# Nanobody design against a Marinobacterium DUF3081 family protein

Target, a DUF3081 family protein from Marinobacterium: MEHRFSVVSALKAFNRITQRGEKGAEGHVLDGVTARAEYDGYTVSMTDGRVTLYIYFHNKYKFDFERSADLDRFMETLERLSE

Starting nanobody, numbered sequentially along the chain: QVQLVESGGGSVQAGGSLRLSCAASGNTSSIFNVGWFRQAPGKEREGVAALNLIIDFTYYADSVKGRFTVSLDNAKNTVYLQMNSLKPEDTALYYCAARAERDYDDIDGEVEYDYWGQGTQVTVSA

Predicted structure:
């Protein structure tokens, strides 16, 4: 299955996690993904512990990951959460 | 296409207030982020404030926090920047910019704003 990235879909997943997820010390967690607003006041992030997506004020974003297989699984999870 | 038109700029003494407007027209339904930027002569353009319409997230630069407020009037397709307690260092050409949803975005991409207004001048005298 080919995964497609859309920053809008990622933002929708962020909303789902913050609305339905369990609140903890680091943010909200749903389906193994932690969503939080960063302390700088202009970054939000989502991570599954292996991959982190940062979304910044200027619609700039960055994925932090080591393996493409980890990214593929993360993207699949975000797609499901954005539905 | 989307057109953005800024208005409300002008000259004011330090301590004064101005309200900028960014009126959007055209196919605005895909817009999810509206930002305010400013550029003073001889300086790089800098972000001042932004409103994310999906996650209800508002950003302010440290230099304007507590003095500037961004807001949206959906009925008029207009974003406002209320500027209070103005300082001479706020003197600049102010722009609004908007980002529209795309079908796909690059994994390792920087996404620029799609639409920019012409700018409105704000001049704050000591």

All structures and outcomes here are computed rather than measured, with changes in binding reflecting how a model judges each variant's predicted interface.

## 1. Positions 106 and 107

The starting design, the first reference, receives two CDR3 mutations: D to G at position 106 and I to T at position 107. D106 makes a backbone hydrogen bond to target Y61, and I107 packs against target F5, F63 and M75.

Predicted binding is weaker. G106 keeps the bond, while T107 pairs its backbone with target F63 and contacts F63 and F65. Threonine may be too small and polar for this hydrophobic patch, or glycine may loosen the loop.

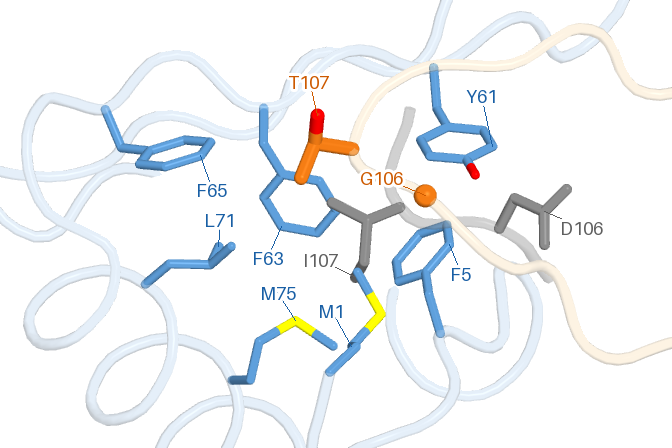
I to T at position 107 and D to G at position 106 near target F5, Y61 and F63, with old side chains gray, new ones orange and target residues blue. The close-ups each come from a single predicted structure, whose polar contacts are dashed; some don't hold up in repeat predictions, and the text doesn't count them.

## 2. Positions 54, 102 and 105

This variant changes I to V at position 54, R to I at position 102 and D to E at position 105. In CDR2, I54 contacts target V8, L11 and N15. R102 grazes target S6, while D105 lies along target F5 and S6 and hydrogen-bonds to the F5 and V7 backbones.

Computed binding drops sharply, leaving no reliable pose. Shortening I54 or lengthening D105 could spoil a close fit.

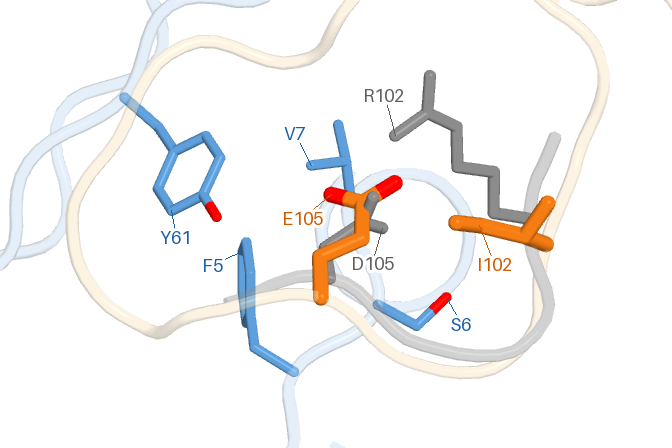
D to E at position 105 and R to I at position 102, with target F5, S6 and V7.

## 3. Positions 33, 54, 59 and 113

The mutations are N to M at position 33, I to L at position 54, Y to Q at position 59 and Y to I at position 113. On the target, N33 hydrogen-bonds to N59, I54 meets V8, L11 and N15, Y59 rests on Y42 and F57, and Y113 touches H58.

The variant is expected to be a much weaker binder and cannot be placed confidently. Losing two rings that face aromatic partners is one plausible cause.

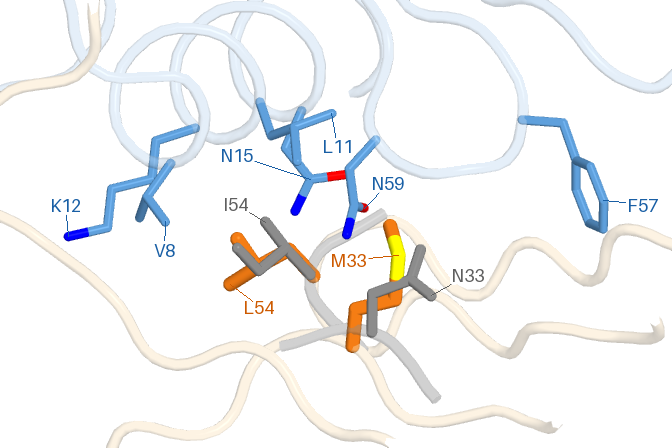
I to L at position 54 and N to M at position 33, with target V8, L11, N15 and N59.

## 4. Positions 104 and 113

Two CDR3 tyrosines change, Y to D at position 104 and Y to S at position 113. Y104 packs against and hydrogen-bonds to target R4, and Y113 lies against target H58.

Predicted binding is far weaker, with no dependable pose. Aspartate could complement arginine's charge, but neither small replacement offers a ring's broad packing surface, which may matter more.

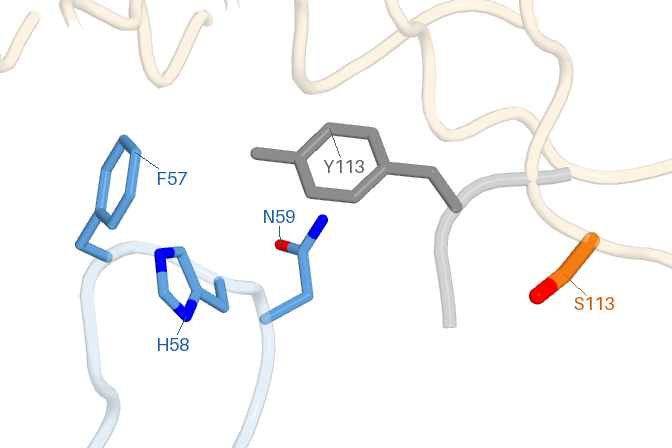
Y to S at position 113, laid onto the reference pose near target F57, H58 and N59.

## 5. Positions 33 and 105

Here the changes are N to E at position 33 and D to Y at position 105. N33 hydrogen-bonds to target N59, and D105 follows the target from F5 to V7.

Computed binding goes down. E33 only brushes target F57. Y105 keeps the backbone pairing with target F5 and packs on F5, V7 and Y61, but loses the bond to V7. Binder D106 also sits near the like charge of target E2. These costs may outweigh the added packing.

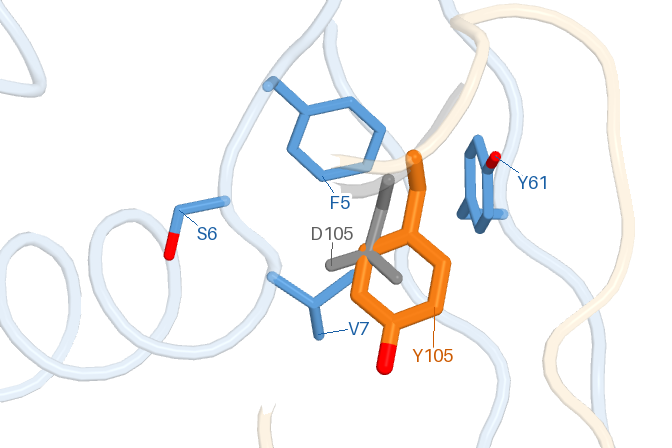
D to Y at position 105, with target F5, S6, V7 and Y61.

## 6. Positions 32, 33, 59 and 111

This variant combines F to Y at position 32, N to Q at position 33, Y to F at position 59 and V to L at position 111. On the target, F32 contacts V7, V8, L11 and N59, N33 bonds to N59, Y59 meets Y42 and F57, and V111 touches N59 and Y61.

Predicted binding is stronger, and the variant becomes the reference. L111 now also reaches target V7 and K60 and pairs its backbone with N59. Y32 retains target V8 and L11, F59 keeps both aromatic partners, and Q33 has no persistent contact. Leucine's longer reach is a likely contributor, although it is not tested alone.

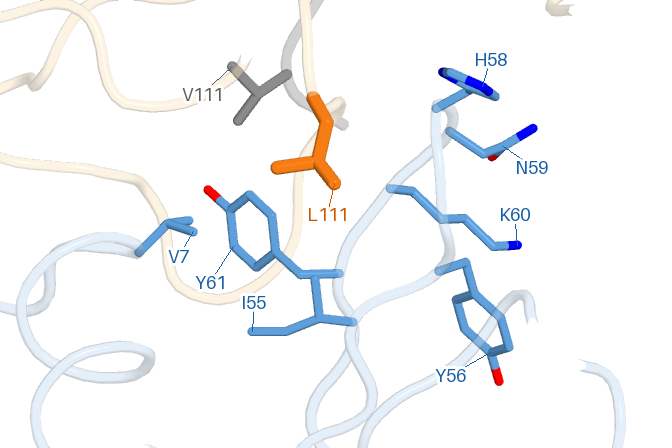
V to L at position 111, with target V7, N59, K60 and Y61.

## 7. Positions 104, 107, 108 and 110

CDR3 takes Y to W at position 104, I to L at position 107, D to E at position 108 and E to F at position 110. On the target, Y104 touches R4, I107 meets F63 and L71, D108 contacts K62 and the F63 backbone, and E110 skims N59 to Y61.

A weaker binder is expected. W104 spreads across the target, including F5, Y61 and F63, while L107 pairs with the F63 backbone and touches F65 and L71. E108 keeps only target K62, and F110 remains peripheral. The contacts do not explain the decline.

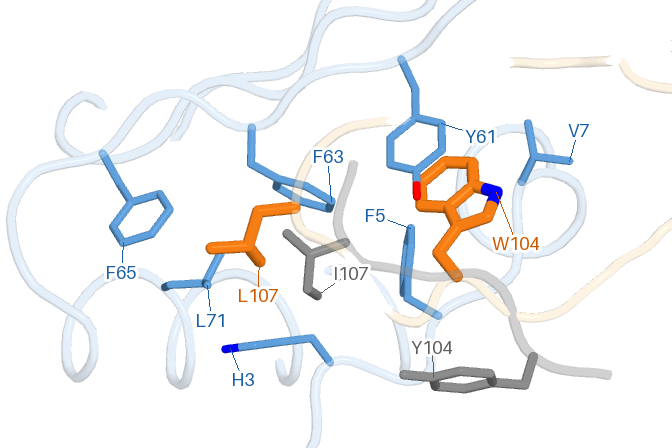
I to L at position 107 and Y to W at position 104, with target F5, Y61, F63 and L71.

## 8. Positions 99, 105, 108 and 109

The mutations are R to Y at position 99, D to Q at position 105, D to E at position 108 and G to S at position 109. R99 grazes target V7, D105 lies along target F5 to V7, D108 meets target K62 and F63, and G109 pairs backbones with target Y61.

Computed binding falls steeply. Y99 reaches target N59, but Q105 retains only target F5 and E108 disengages. S109 still bonds to target Y61, while binder L111 loses its pairing with target N59. The loop probably fits less well along this strand.

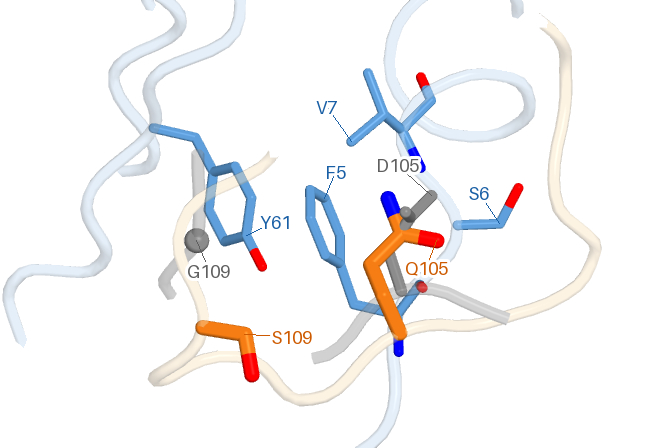
D to Q at position 105 and G to S at position 109, with target F5, V7 and Y61.

## 9. Positions 55, 101 and 104

This variant carries I to P at position 55, E to K at position 101 and Y to Q at position 104. I55 packs against target L11 and F14, E101 against target V8, and Y104 against target R4.

Predicted binding weakens greatly, and the pose is uncertain. Proline may distort CDR2, though the charge reversal or lost ring could equally be responsible.

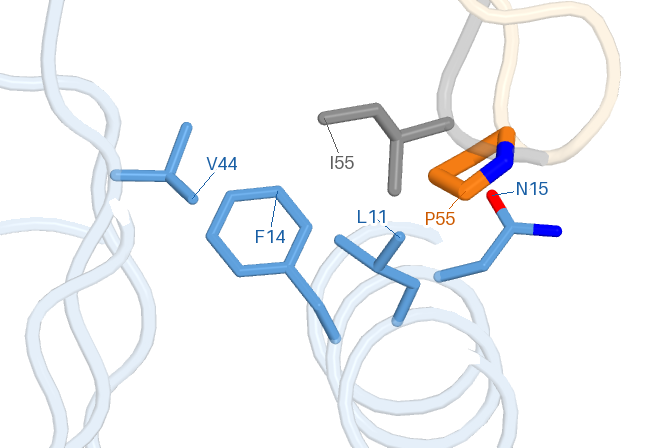
I to P at position 55, laid onto the reference pose near target L11 and F14.

## 10. Positions 50, 55, 59 and 113

The changes are A to I at position 50, I to F at position 55, F to L at position 59 and Y to T at position 113. I55 contacts target L11 and F14, and F59 contacts target Y42 and F57. A50 and Y113 have no lasting partners.

The expected result is a far weaker binder without a settled pose. Extra bulk at 50 and 55 may crowd the interface, while leucine at 59 gives up aromatic packing.

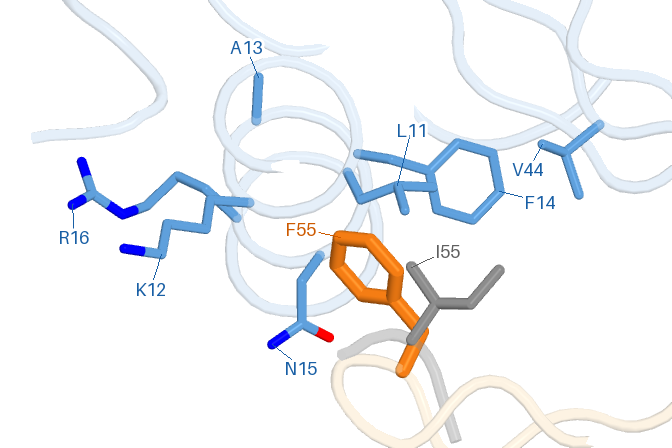
I to F at position 55, laid onto the reference pose near target L11, F14 and V44.

## 11. Positions 103 and 106

Two aspartates change, D to L at position 103 and D to E at position 106. D103 lightly touches target R4 to S6, and D106 makes a backbone hydrogen bond to target Y61.

Computed binding goes up, and both mutations carry forward. L103 packs against target R4 and S6, while E106 preserves the bond. Leucine may suit the nonpolar stem of the arginine side chain better than aspartate does.

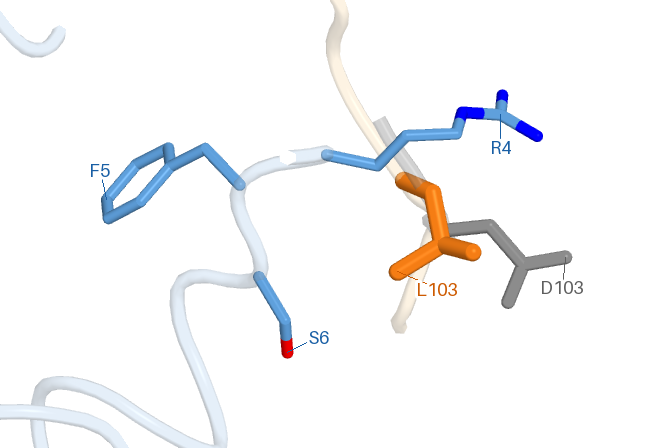
D to L at position 103 beside target R4, F5 and S6, with the old binder laid onto the new pose.

## 12. Positions 32, 109 and 113

The reference receives Y to Q at position 32, G to N at position 109 and Y to I at position 113. Y32 covers target V7 and V8, G109 pairs with the target Y61 backbone, and Y113 grazes target F57.

Predicted binding is much weaker, and no convincing pose emerges. Glutamine may cover the valines poorly, and position 109 may need glycine's conformational freedom.

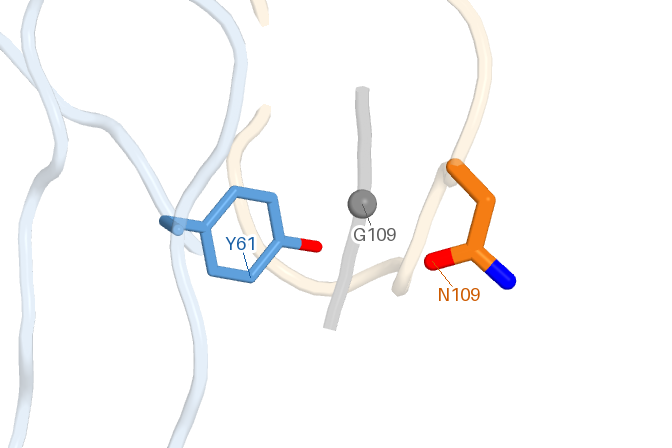
G to N at position 109, laid onto the reference pose beside target Y61.

## 13. Positions 32, 33, 103 and 111

Starting residues return through Y to F at position 32, Q to N at position 33, L to D at position 103 and L to V at position 111. In the reference, Y32 covers target V7 and V8, Q33 bonds to the target F57 backbone, L103 meets target R4 and S6, and L111 spans target V7 and N59 to Y61.

Computed binding goes down markedly. F32 adds target L11 and N33 bonds to target N59, but D103 makes only glancing contact. V111 keeps its backbone pairing yet packs only on target Y61. This suggests that the leucines matter, without isolating either.

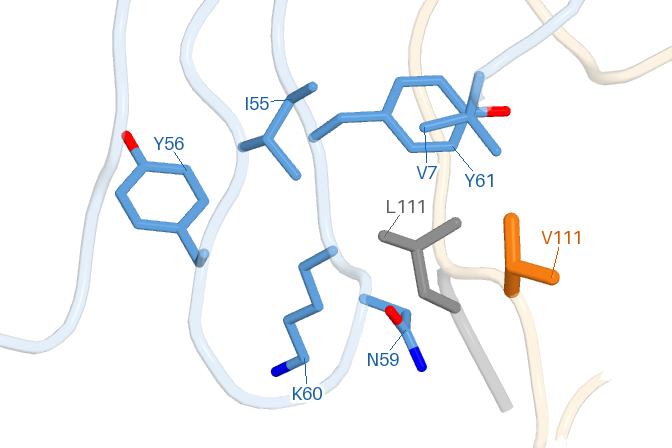
L to V at position 111, with target V7, N59, K60 and Y61.

## 14. Positions 32, 33, 59 and 111

This variant has Y to R at position 32, Q to E at position 33, F to I at position 59 and L to I at position 111. On the target, Y32 covers V7 and V8, Q33 bonds to F57, F59 meets Y42, F57 and H58, and L111 bridges V7 and N59 to Y61.

It is expected to bind far more weakly, and its placement is unresolved. A charge facing the valines, the lost ring at 59 or isoleucine's different branching at 111 could each contribute.

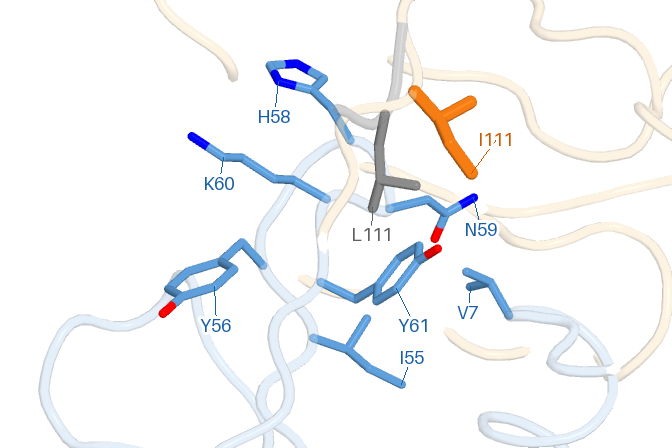
L to I at position 111, with target V7, N59, K60 and Y61.

## 15. Positions 56, 107 and 108

The mutations are D to G at position 56, I to M at position 107 and D to E at position 108. D56 has no regular partner, I107 pairs with the target F63 backbone and touches F65, and D108 lies against target K62.

Predicted binding is stronger, making this the reference. M107 keeps those contacts and adds target L71, E108 stays on target K62, and G56 remains free. Flexible methionine may fit this patch well, but leucine also reaches L71 in variant 7, so that contact alone cannot explain the gain.

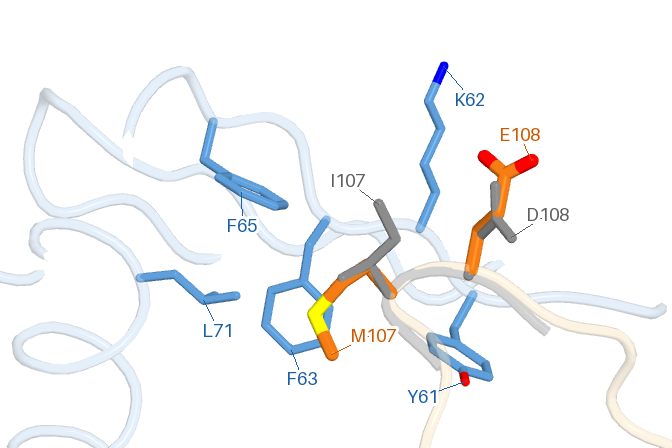
I to M at position 107 and D to E at position 108, with target K62, F63, F65 and L71.

## 16. Positions 59 and 111

The changes are F to Y at position 59 and L to G at position 111. F59 packs against target G41, Y42 and F57, and L111 against target V7 and N59 to Y61.

Computed binding drops substantially. Y59 keeps both aromatic partners, whereas G111 retains only hydrogen bonds to target N59. Binder Q33 and R99 also lose their bonds to the target backbone. Removing leucine's packing is the likelier cause.

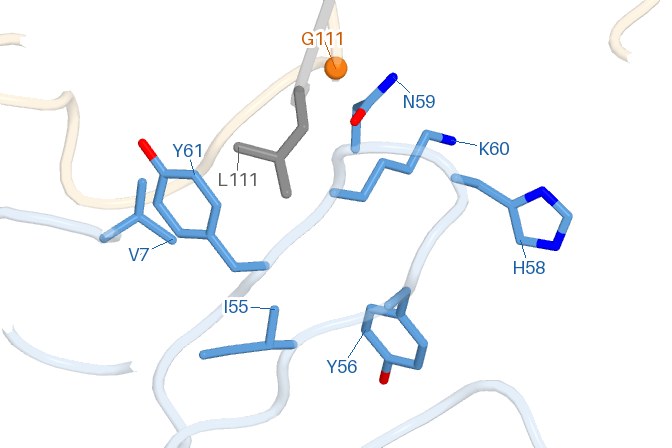
L to G at position 111, with target V7, N59, K60 and Y61.

## What the predictions favor

The best design is variant 15, which includes the mutations of variants 6 and 11. Its modelled interface is confident, and its predicted binding is far stronger than that of the starting nanobody.

Final sequence: QVQLVESGGGSVQAGGSLRLSCAASGNTSSIYQVGWFRQAPGKEREGVAALNLIIGFTFYADSVKGRFTVSLDNAKNTVYLQMNSLKPEDTALYYCAARAERLYDEMEGELEYDYWGQGTQVTVSA

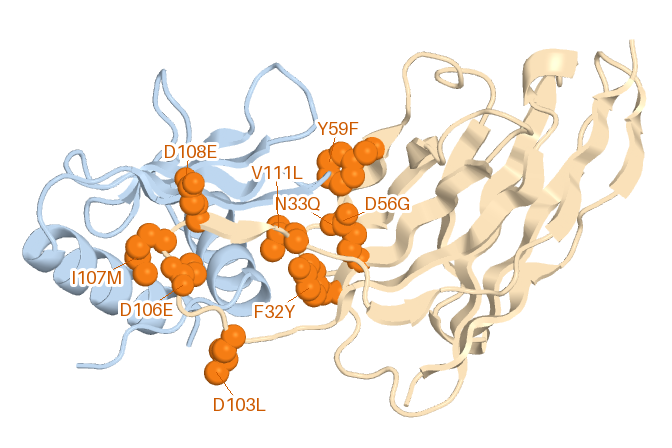
The final complex, with the target pale blue, the binder pale orange and side chains that differ from the start as orange spheres.

The predictions favor a CDR3 whose backbone pairs with target F5, N59, Y61 and F63, through binder positions 104, 111, 109 and 107 respectively. Around this pairing, they favor leucine at 111 between target V7 and Y61, methionine at 107 against target F65 and L71, and leucine at 103 beside target R4. Tyrosine at 104 and glycine at 109 are retained, along with acidic residues at 105 and 108 facing target R4 and K62.

Outside CDR3, the favored side chains are an aromatic ring at 32 over target V7 and V8, glutamine at 33 for the target F57 backbone, isoleucines at 54 and 55 against target L11, and phenylalanine at 59 against target Y42 and F57.

The changes to avoid are removing the rings at 32, 59, 104 or 113, shrinking 111, and replacing I54, I55, D105 or G109. Every variant tests several mutations together, so these preferences for individual positions remain inferences.